# Side-chain swaps in a nanobody against a TfoX N-terminal domain protein

The starting design is a 116-residue nanobody (VHH) directed at a TfoX N-terminal domain-containing protein from Verrucomicrobiota. All structures and binding changes here are computed predictions, not observations.

Target sequence: MRELFATRAAVVHPFAWVIEPLENEPTLVVRSMFGGKAVYLHGRFVLYLTAKTEPWCGVLVPTLREHHASLVGDRPELREHSILGKWLYLPESAATFERDAGWLVTRVRARDPRIGIEPRQKARRANQRRPHSRKQG

Starting nanobody: EVQLVESGGGQVETGGSLRLSCQASGSVSSIRRRAWFRQRPGKEREFVATINSRTGFTTYGSSVKGRFTISRDNAKSTVYLQMNSLKPEDTAVYYCYAYRPGSESWGQGTQVTVSS

In silico complex, binder last:
């Protein structure tokens, strides 16, 4: 836990600043996945940071479709990800990117039930099947 | 490609100030974000400060917020890190960093030593 929090060279990312407010959370885990950073808190997959070309340049929000309308209502720059349609996406190009990314992190710390999904490992043990979400990475 | 050169490191007493500079050359117009990271003795490299090259918006690591300021001079393709109220725990190699889609560049690092 502490070593993953400690802003290691592997955590170095253009959007690493987004998760700085989580640095002292004892359940924070950050893993490299598909050239981005998968962020876990309180045992849930809560954010994915990616800095490639669109639509992979910003912050992805693991969630369920039922939460899209309310989350977008709270932050209109969030949008359905064009490839991972269950997830919401805050593009780096958004006019309020830094403010909205900060808001996402405050919701994550507050255990907002609209944000986050079960990690693949945990879901596999619980029901022997992964939901229709991104593959292990 | 982008090349980055840091300068301004050195030794200073607790409570003192230093200003680091990082000049970029090459494809500088493609840079989307500039940043400073640091590596404290025995620790992993950690985020310090960043500036959005398009909007100028800045963010800081929690351990330096209120003491450090990132700024830029676009005419010189340079970003600065003004470090005030320095503490011994700020002793580190400071690296400047530039991001553009599909590419990252690092400087060679500059040593900052804060003595008691």

Numbering runs sequentially along each chain, not by an antibody scheme. The target's helical W17 lies against binder R33, F47, T50 and T59. In CDR1, R32 and R33 form salt bridges with target E92 and E98, and CDR2 also reaches E98 through N52 and F57. In CDR3, Y97 and Y99 cover target P14, with Y99 extending to A51. From the framework, F37 and W106 meet target V12, and S62 hydrogen-bonds to target E23.

## Round 1: R33I

R33I, compared with the starting design, produces looser predicted binding. This CDR1 arginine rests against target W17 and pairs with E98. Isoleucine is shorter and uncharged, so it cannot keep the salt bridge, and the variant has no reliable placement. R33 stays.

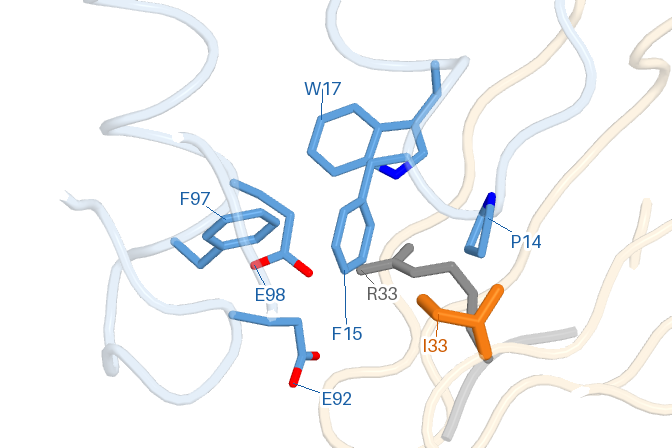
R33I near target W17, E92 and E98, with the old side chain gray, the new one orange and target residues blue. These views use one predicted model apiece and draw its polar contacts as dashes; only those that persist from model to model count as bonds in the text.

## Round 2: F57K

After F57K, the binder shows a large predicted loss in affinity. The CDR2 phenylalanine lies against target E98, while the lysine variant cannot be positioned with confidence. A positive charge beside a glutamate looks attractive, but the flat ring seems to matter more. F57 stays.

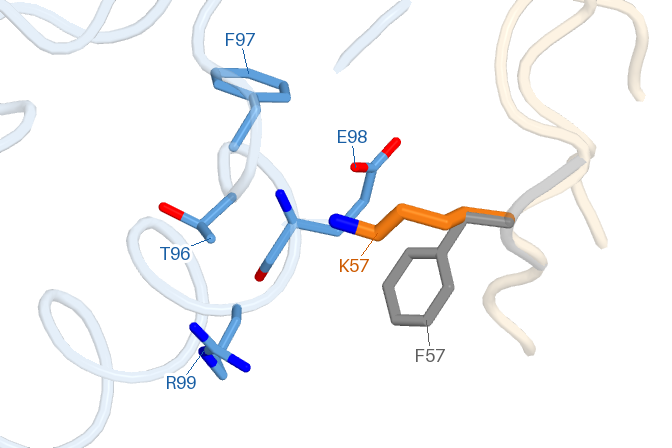
F57K near target F97, E98 and R99, with the variant laid onto the earlier pose.

## Round 3: R100K

With R100K, the target is expected to find the binder an essentially unchanged partner. Neither side chain makes lasting target contact from this CDR3 position, and the charge is preserved. The swap is not carried forward.

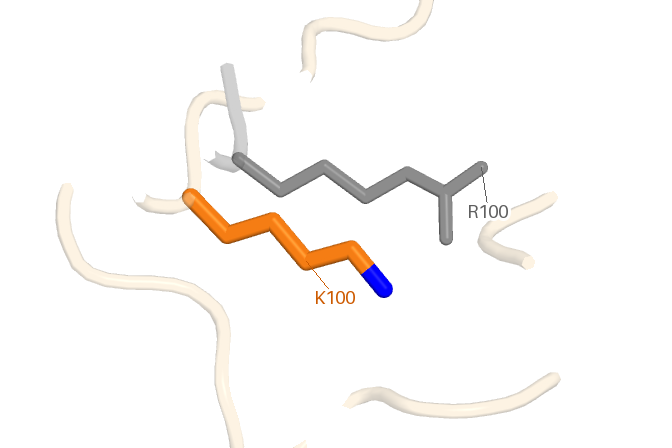
R100K, with no target residue close enough to draw.

## Round 4: N52D

Here is the call for N52D: predicted binding is sharply down. In CDR2, N52 hydrogen-bonds to target E98. Aspartate replaces that donor with a negative charge, probably repelling the glutamate, and no dependable binding mode emerges. The starting design remains the running best.

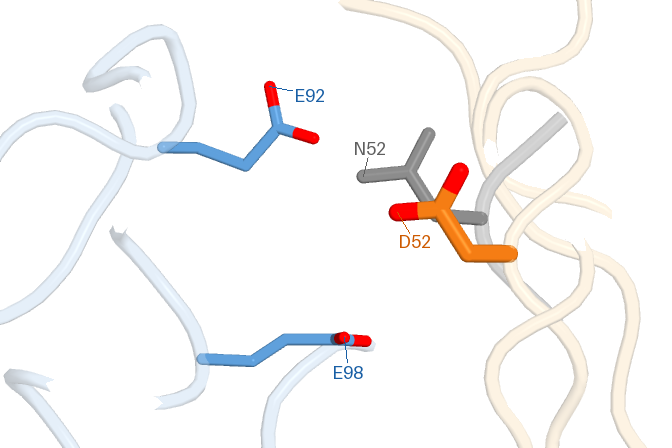
N52D near target E92 and E98.

## Round 5: N52Y

If we introduce N52Y, the model gives tighter binding. Tyrosine gives up the hydrogen bond to target E98, but lies against both E98 and W17 and hydrogen-bonds to W17. A ring with a polar tip plausibly suits this mixed surface.

Its neighbours adjust too. Binder T55 gains a hydrogen bond to E98, while R33 trades its E98 salt bridge for contact with target P14 and a hydrogen bond to its backbone. N52Y becomes the running best.

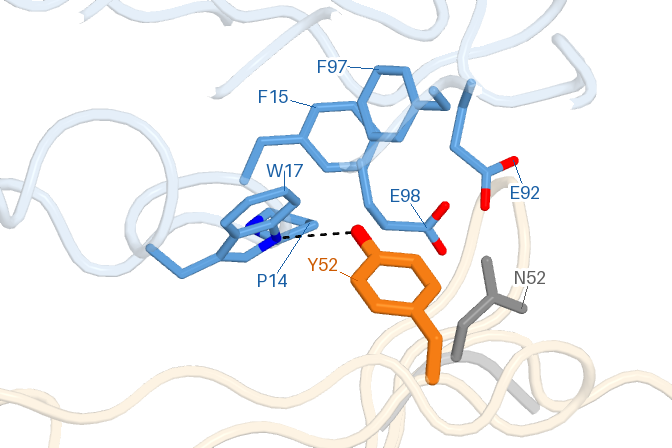
N52Y near target P14, W17 and E98.

## Round 6: F57S

The F57S variant is predicted to be a much weaker binder than the running best. F57 now touches target W17 as well as E98. Serine is probably too small to cover them, and the variant's position is uncertain. F57 stays.

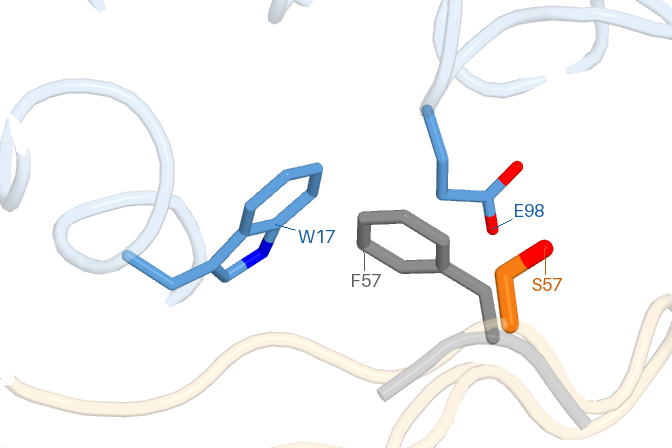
F57S beside target W17 and E98.

## Round 7: Y52E

Y52E produces far looser modelled binding than the running best. It removes the ring contacting target W17 and E98, and no trustworthy complex results. As with aspartate, an acid beside E98 is a likely liability. Y52 stays.

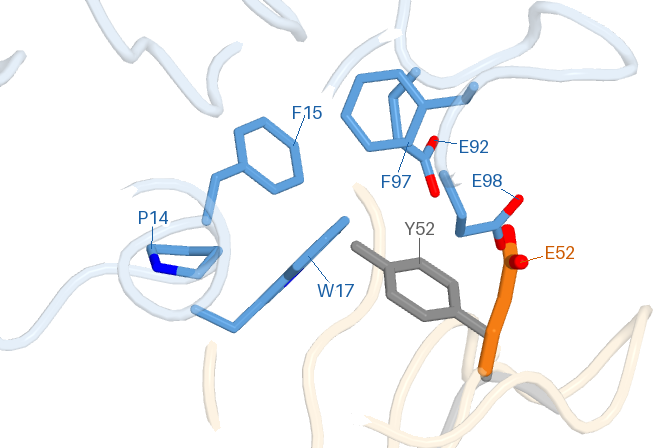
Y52E near target W17 and E98, with the variant laid onto the earlier pose.

## Round 8: R32N

After R32N, computed affinity falls steeply. R32 reaches from CDR1 to a salt bridge with target E92. Asparagine has neither the length nor the charge for that pairing, which may be why the variant finds no clear seat. The swap is dropped.

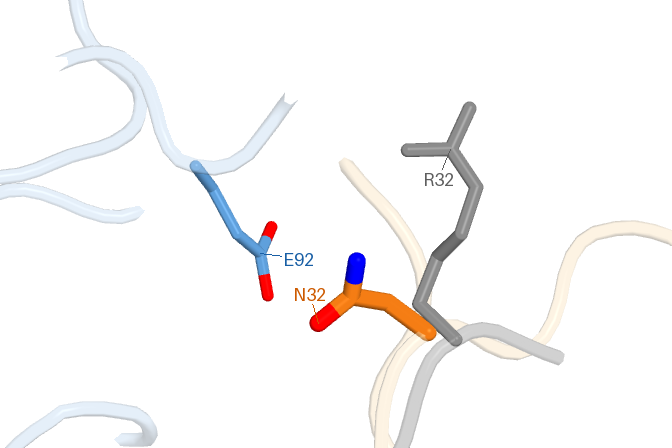
R32N beside target E92.

## Round 9: R32L

With R32L, the target is predicted to find the binder a much looser partner. Leucine also forfeits the E92 salt bridge and leaves the placement unresolved. Polar and hydrophobic replacements fare alike, suggesting that arginine's charge and reach are what count. R32 stays.

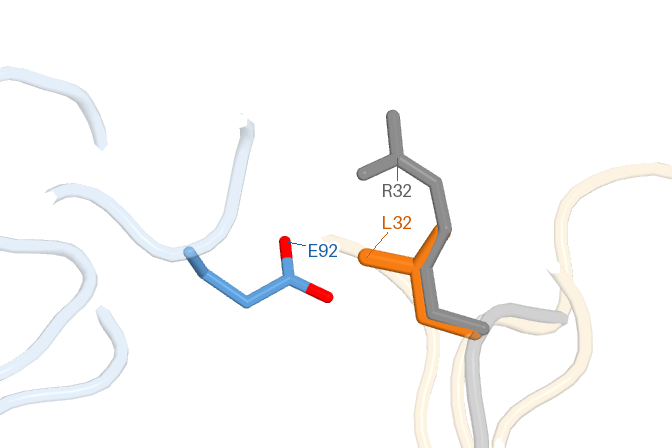
R32L beside target E92, with the variant laid onto the earlier pose.

## Round 10: Y52R

The call for Y52R is that predicted binding is far down. Arginine could in principle pair with target E98, yet the variant has no convincing fit. Charge of either sign seems a poor substitute for tyrosine's contacts with W17 and E98. Y52 stays.

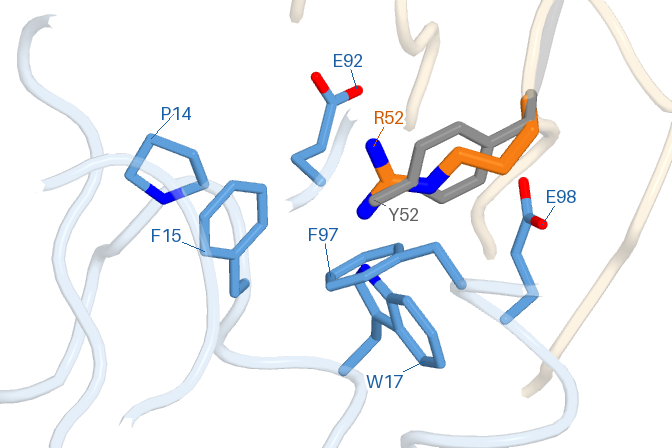
Y52R near target W17 and E98, with the variant laid onto the earlier pose.

## Round 11: E104L

If we introduce E104L, we expect much looser binding. In the running best, this CDR3 glutamate touches target P14, whereas the leucine variant has no reliable placement. Leucine would seem a natural neighbour for proline, so the contacts do not explain the loss. E104 stays.

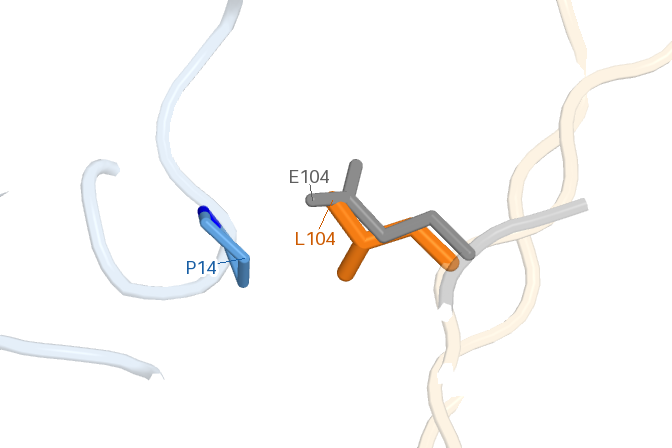
E104L beside target P14.

## Round 12: T50Y

The T50Y variant is a far weaker binder in the model. The small CDR2 threonine sits directly against target W17. A tyrosine ring may simply not fit there, though without a dependable structure crowding remains an inference. T50 stays.

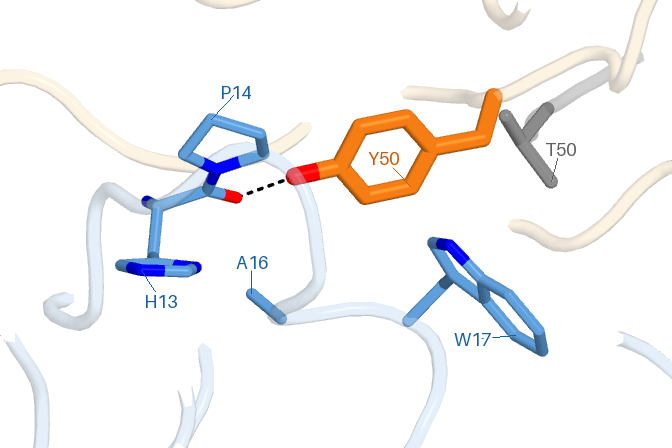
T50Y near target P14, A16 and W17.

## Round 13: Y99W

Y99W, compared with the running best, produces much tighter predicted binding. The CDR3 tyrosine touches target P14, F15 and A51. Tryptophan keeps these, extends to C57 and E92, and hydrogen-bonds to the A51 backbone. Its broader ring, carrying an NH donor, appears to fill this site better.

Binder R33 also leaves target P14 and W17 and forms salt bridges with both E92 and E98, which may contribute. The running best becomes N52Y+Y99W.

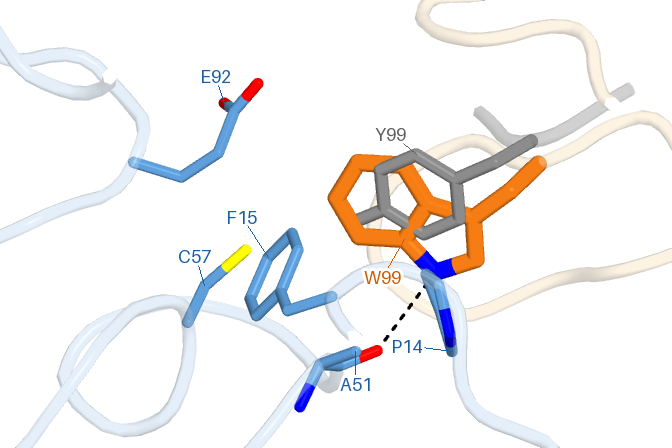
Y99W among target P14, F15, A51, C57 and E92.

## Round 14: P101L

After P101L, the binder shows a large computed loss in affinity. P101 rests against target strand residues T53 and C57, and the leucine variant cannot be placed with confidence. Proline's compact, rigid ring may hold CDR3 in a shape that fits there. P101 stays.

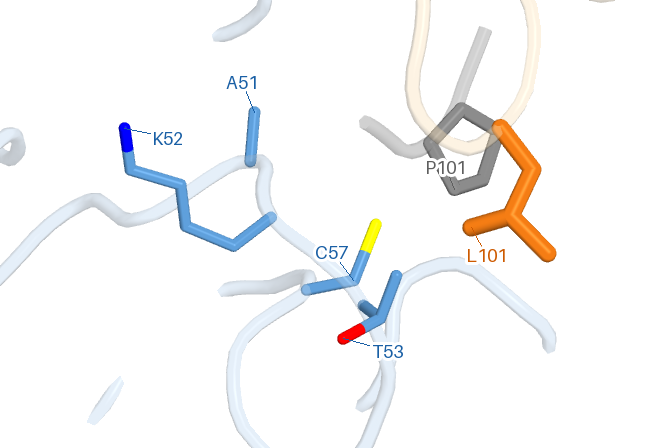
P101L near target A51, T53 and C57.

## Round 15: T59F

With T59F, the target is expected to find the binder a tighter partner. From CDR2, threonine reaches only target W17. Phenylalanine keeps that contact and extends along the helix to E20 and P21, probably burying more nonpolar surface. The running best becomes N52Y+T59F+Y99W.

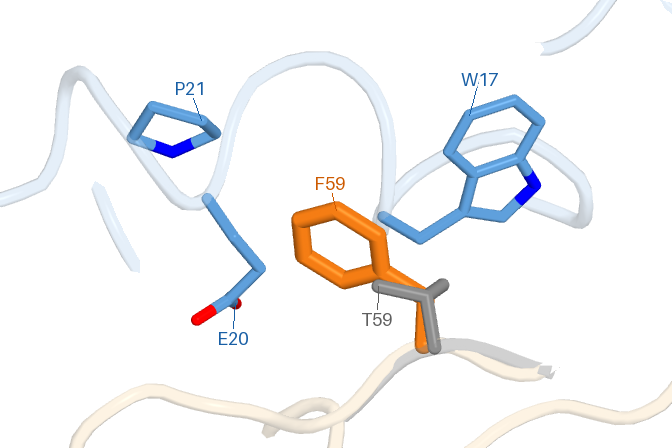
T59F beside target W17, E20 and P21.

## Round 16: Y97W

Here is the call for Y97W: predicted binding is down. Both rings lie against target P14 from CDR3, so the extra bulk gains no new partner. The contacts do not show why it costs affinity. Y97 stays.

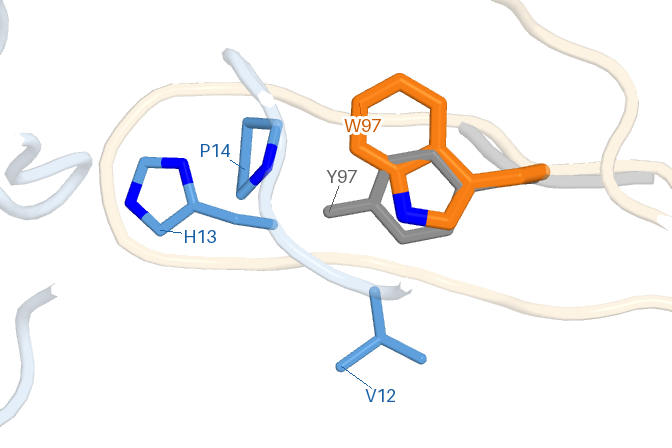
Y97W near target V12, H13 and P14.

## Round 17: Y52L

If we introduce Y52L, modelled binding is much looser. Y52 now only grazes target E98, whereas leucine contacts both W17 and E98. However, binder F57 loses its hold on those same residues, and F59 loses target P21. Tyrosine may therefore matter partly by supporting the neighbouring CDR2 rings. Y52 stays.

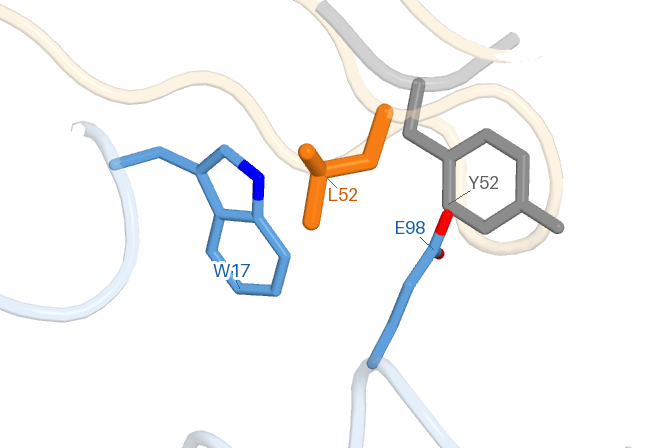
Y52L beside target W17 and E98, with the old binder laid onto the new pose.

## Round 18: F57L

The F57L variant is predicted to be a far weaker binder than the running best. Leucine keeps contact with target E98 but loses W17, and binder F59 comes away from E20 and P21. Binder Y52 regains contact and a hydrogen bond with W17, and R33 touches target F15, but these do not compensate. Together with lysine and serine, this suggests that position 57 needs its aromatic ring. F57 stays.

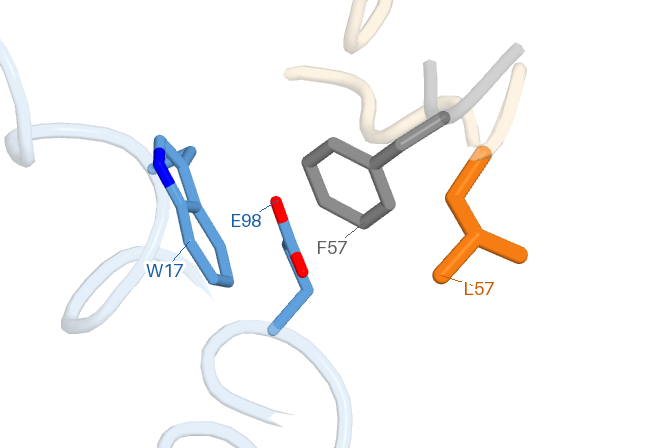
F57L beside target W17 and E98.

## The resulting design

The best design overall is N52Y+T59F+Y99W. It is predicted to bind far better than the start, with a confidently modelled interface.

Final nanobody: EVQLVESGGGQVETGGSLRLSCQASGSVSSIRRRAWFRQRPGKEREFVATIYSRTGFTFYGSSVKGRFTISRDNAKSTVYLQMNSLKPEDTAVYYCYAWRPGSESWGQGTQVTVSS

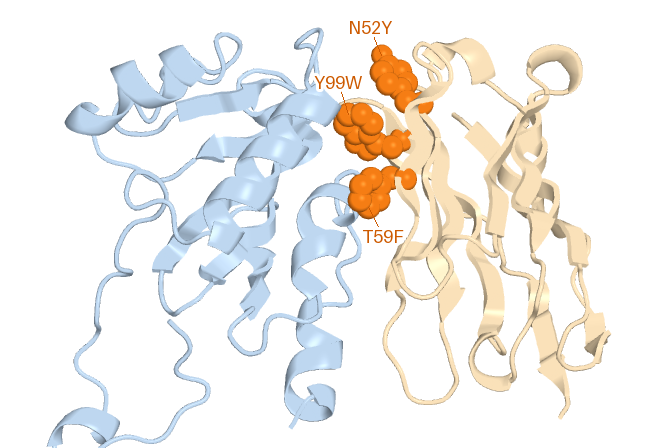
The whole final complex, with the target pale blue, the binder pale orange and side chains that differ from the start as orange spheres.

## What this target wants

The predictions favor aromatic cover around target W17, with phenylalanine at binder positions 57 and 59 and a small threonine at 50. Tyrosine is the preferred residue tried at 52, perhaps in a supporting role. For target E92 and E98, they favor arginines at binder positions 32 and 33.

In CDR3, they favor tryptophan at 99, spanning target P14, F15, A51, C57 and E92, alongside Y97, P101 and E104. Binder G102 adds a backbone hydrogen bond to target A51. Framework contacts with target V12, A16, W17, E20 and E23 complete the interface, though no swap tests them.

The predictions argue against charge or leucine at binder position 52, removing the ring at 57, neutral residues at 32 or 33, leucine at 101 or 104, and extra bulk at 50 or 97. Larger rings appear to help where they reach additional target surface.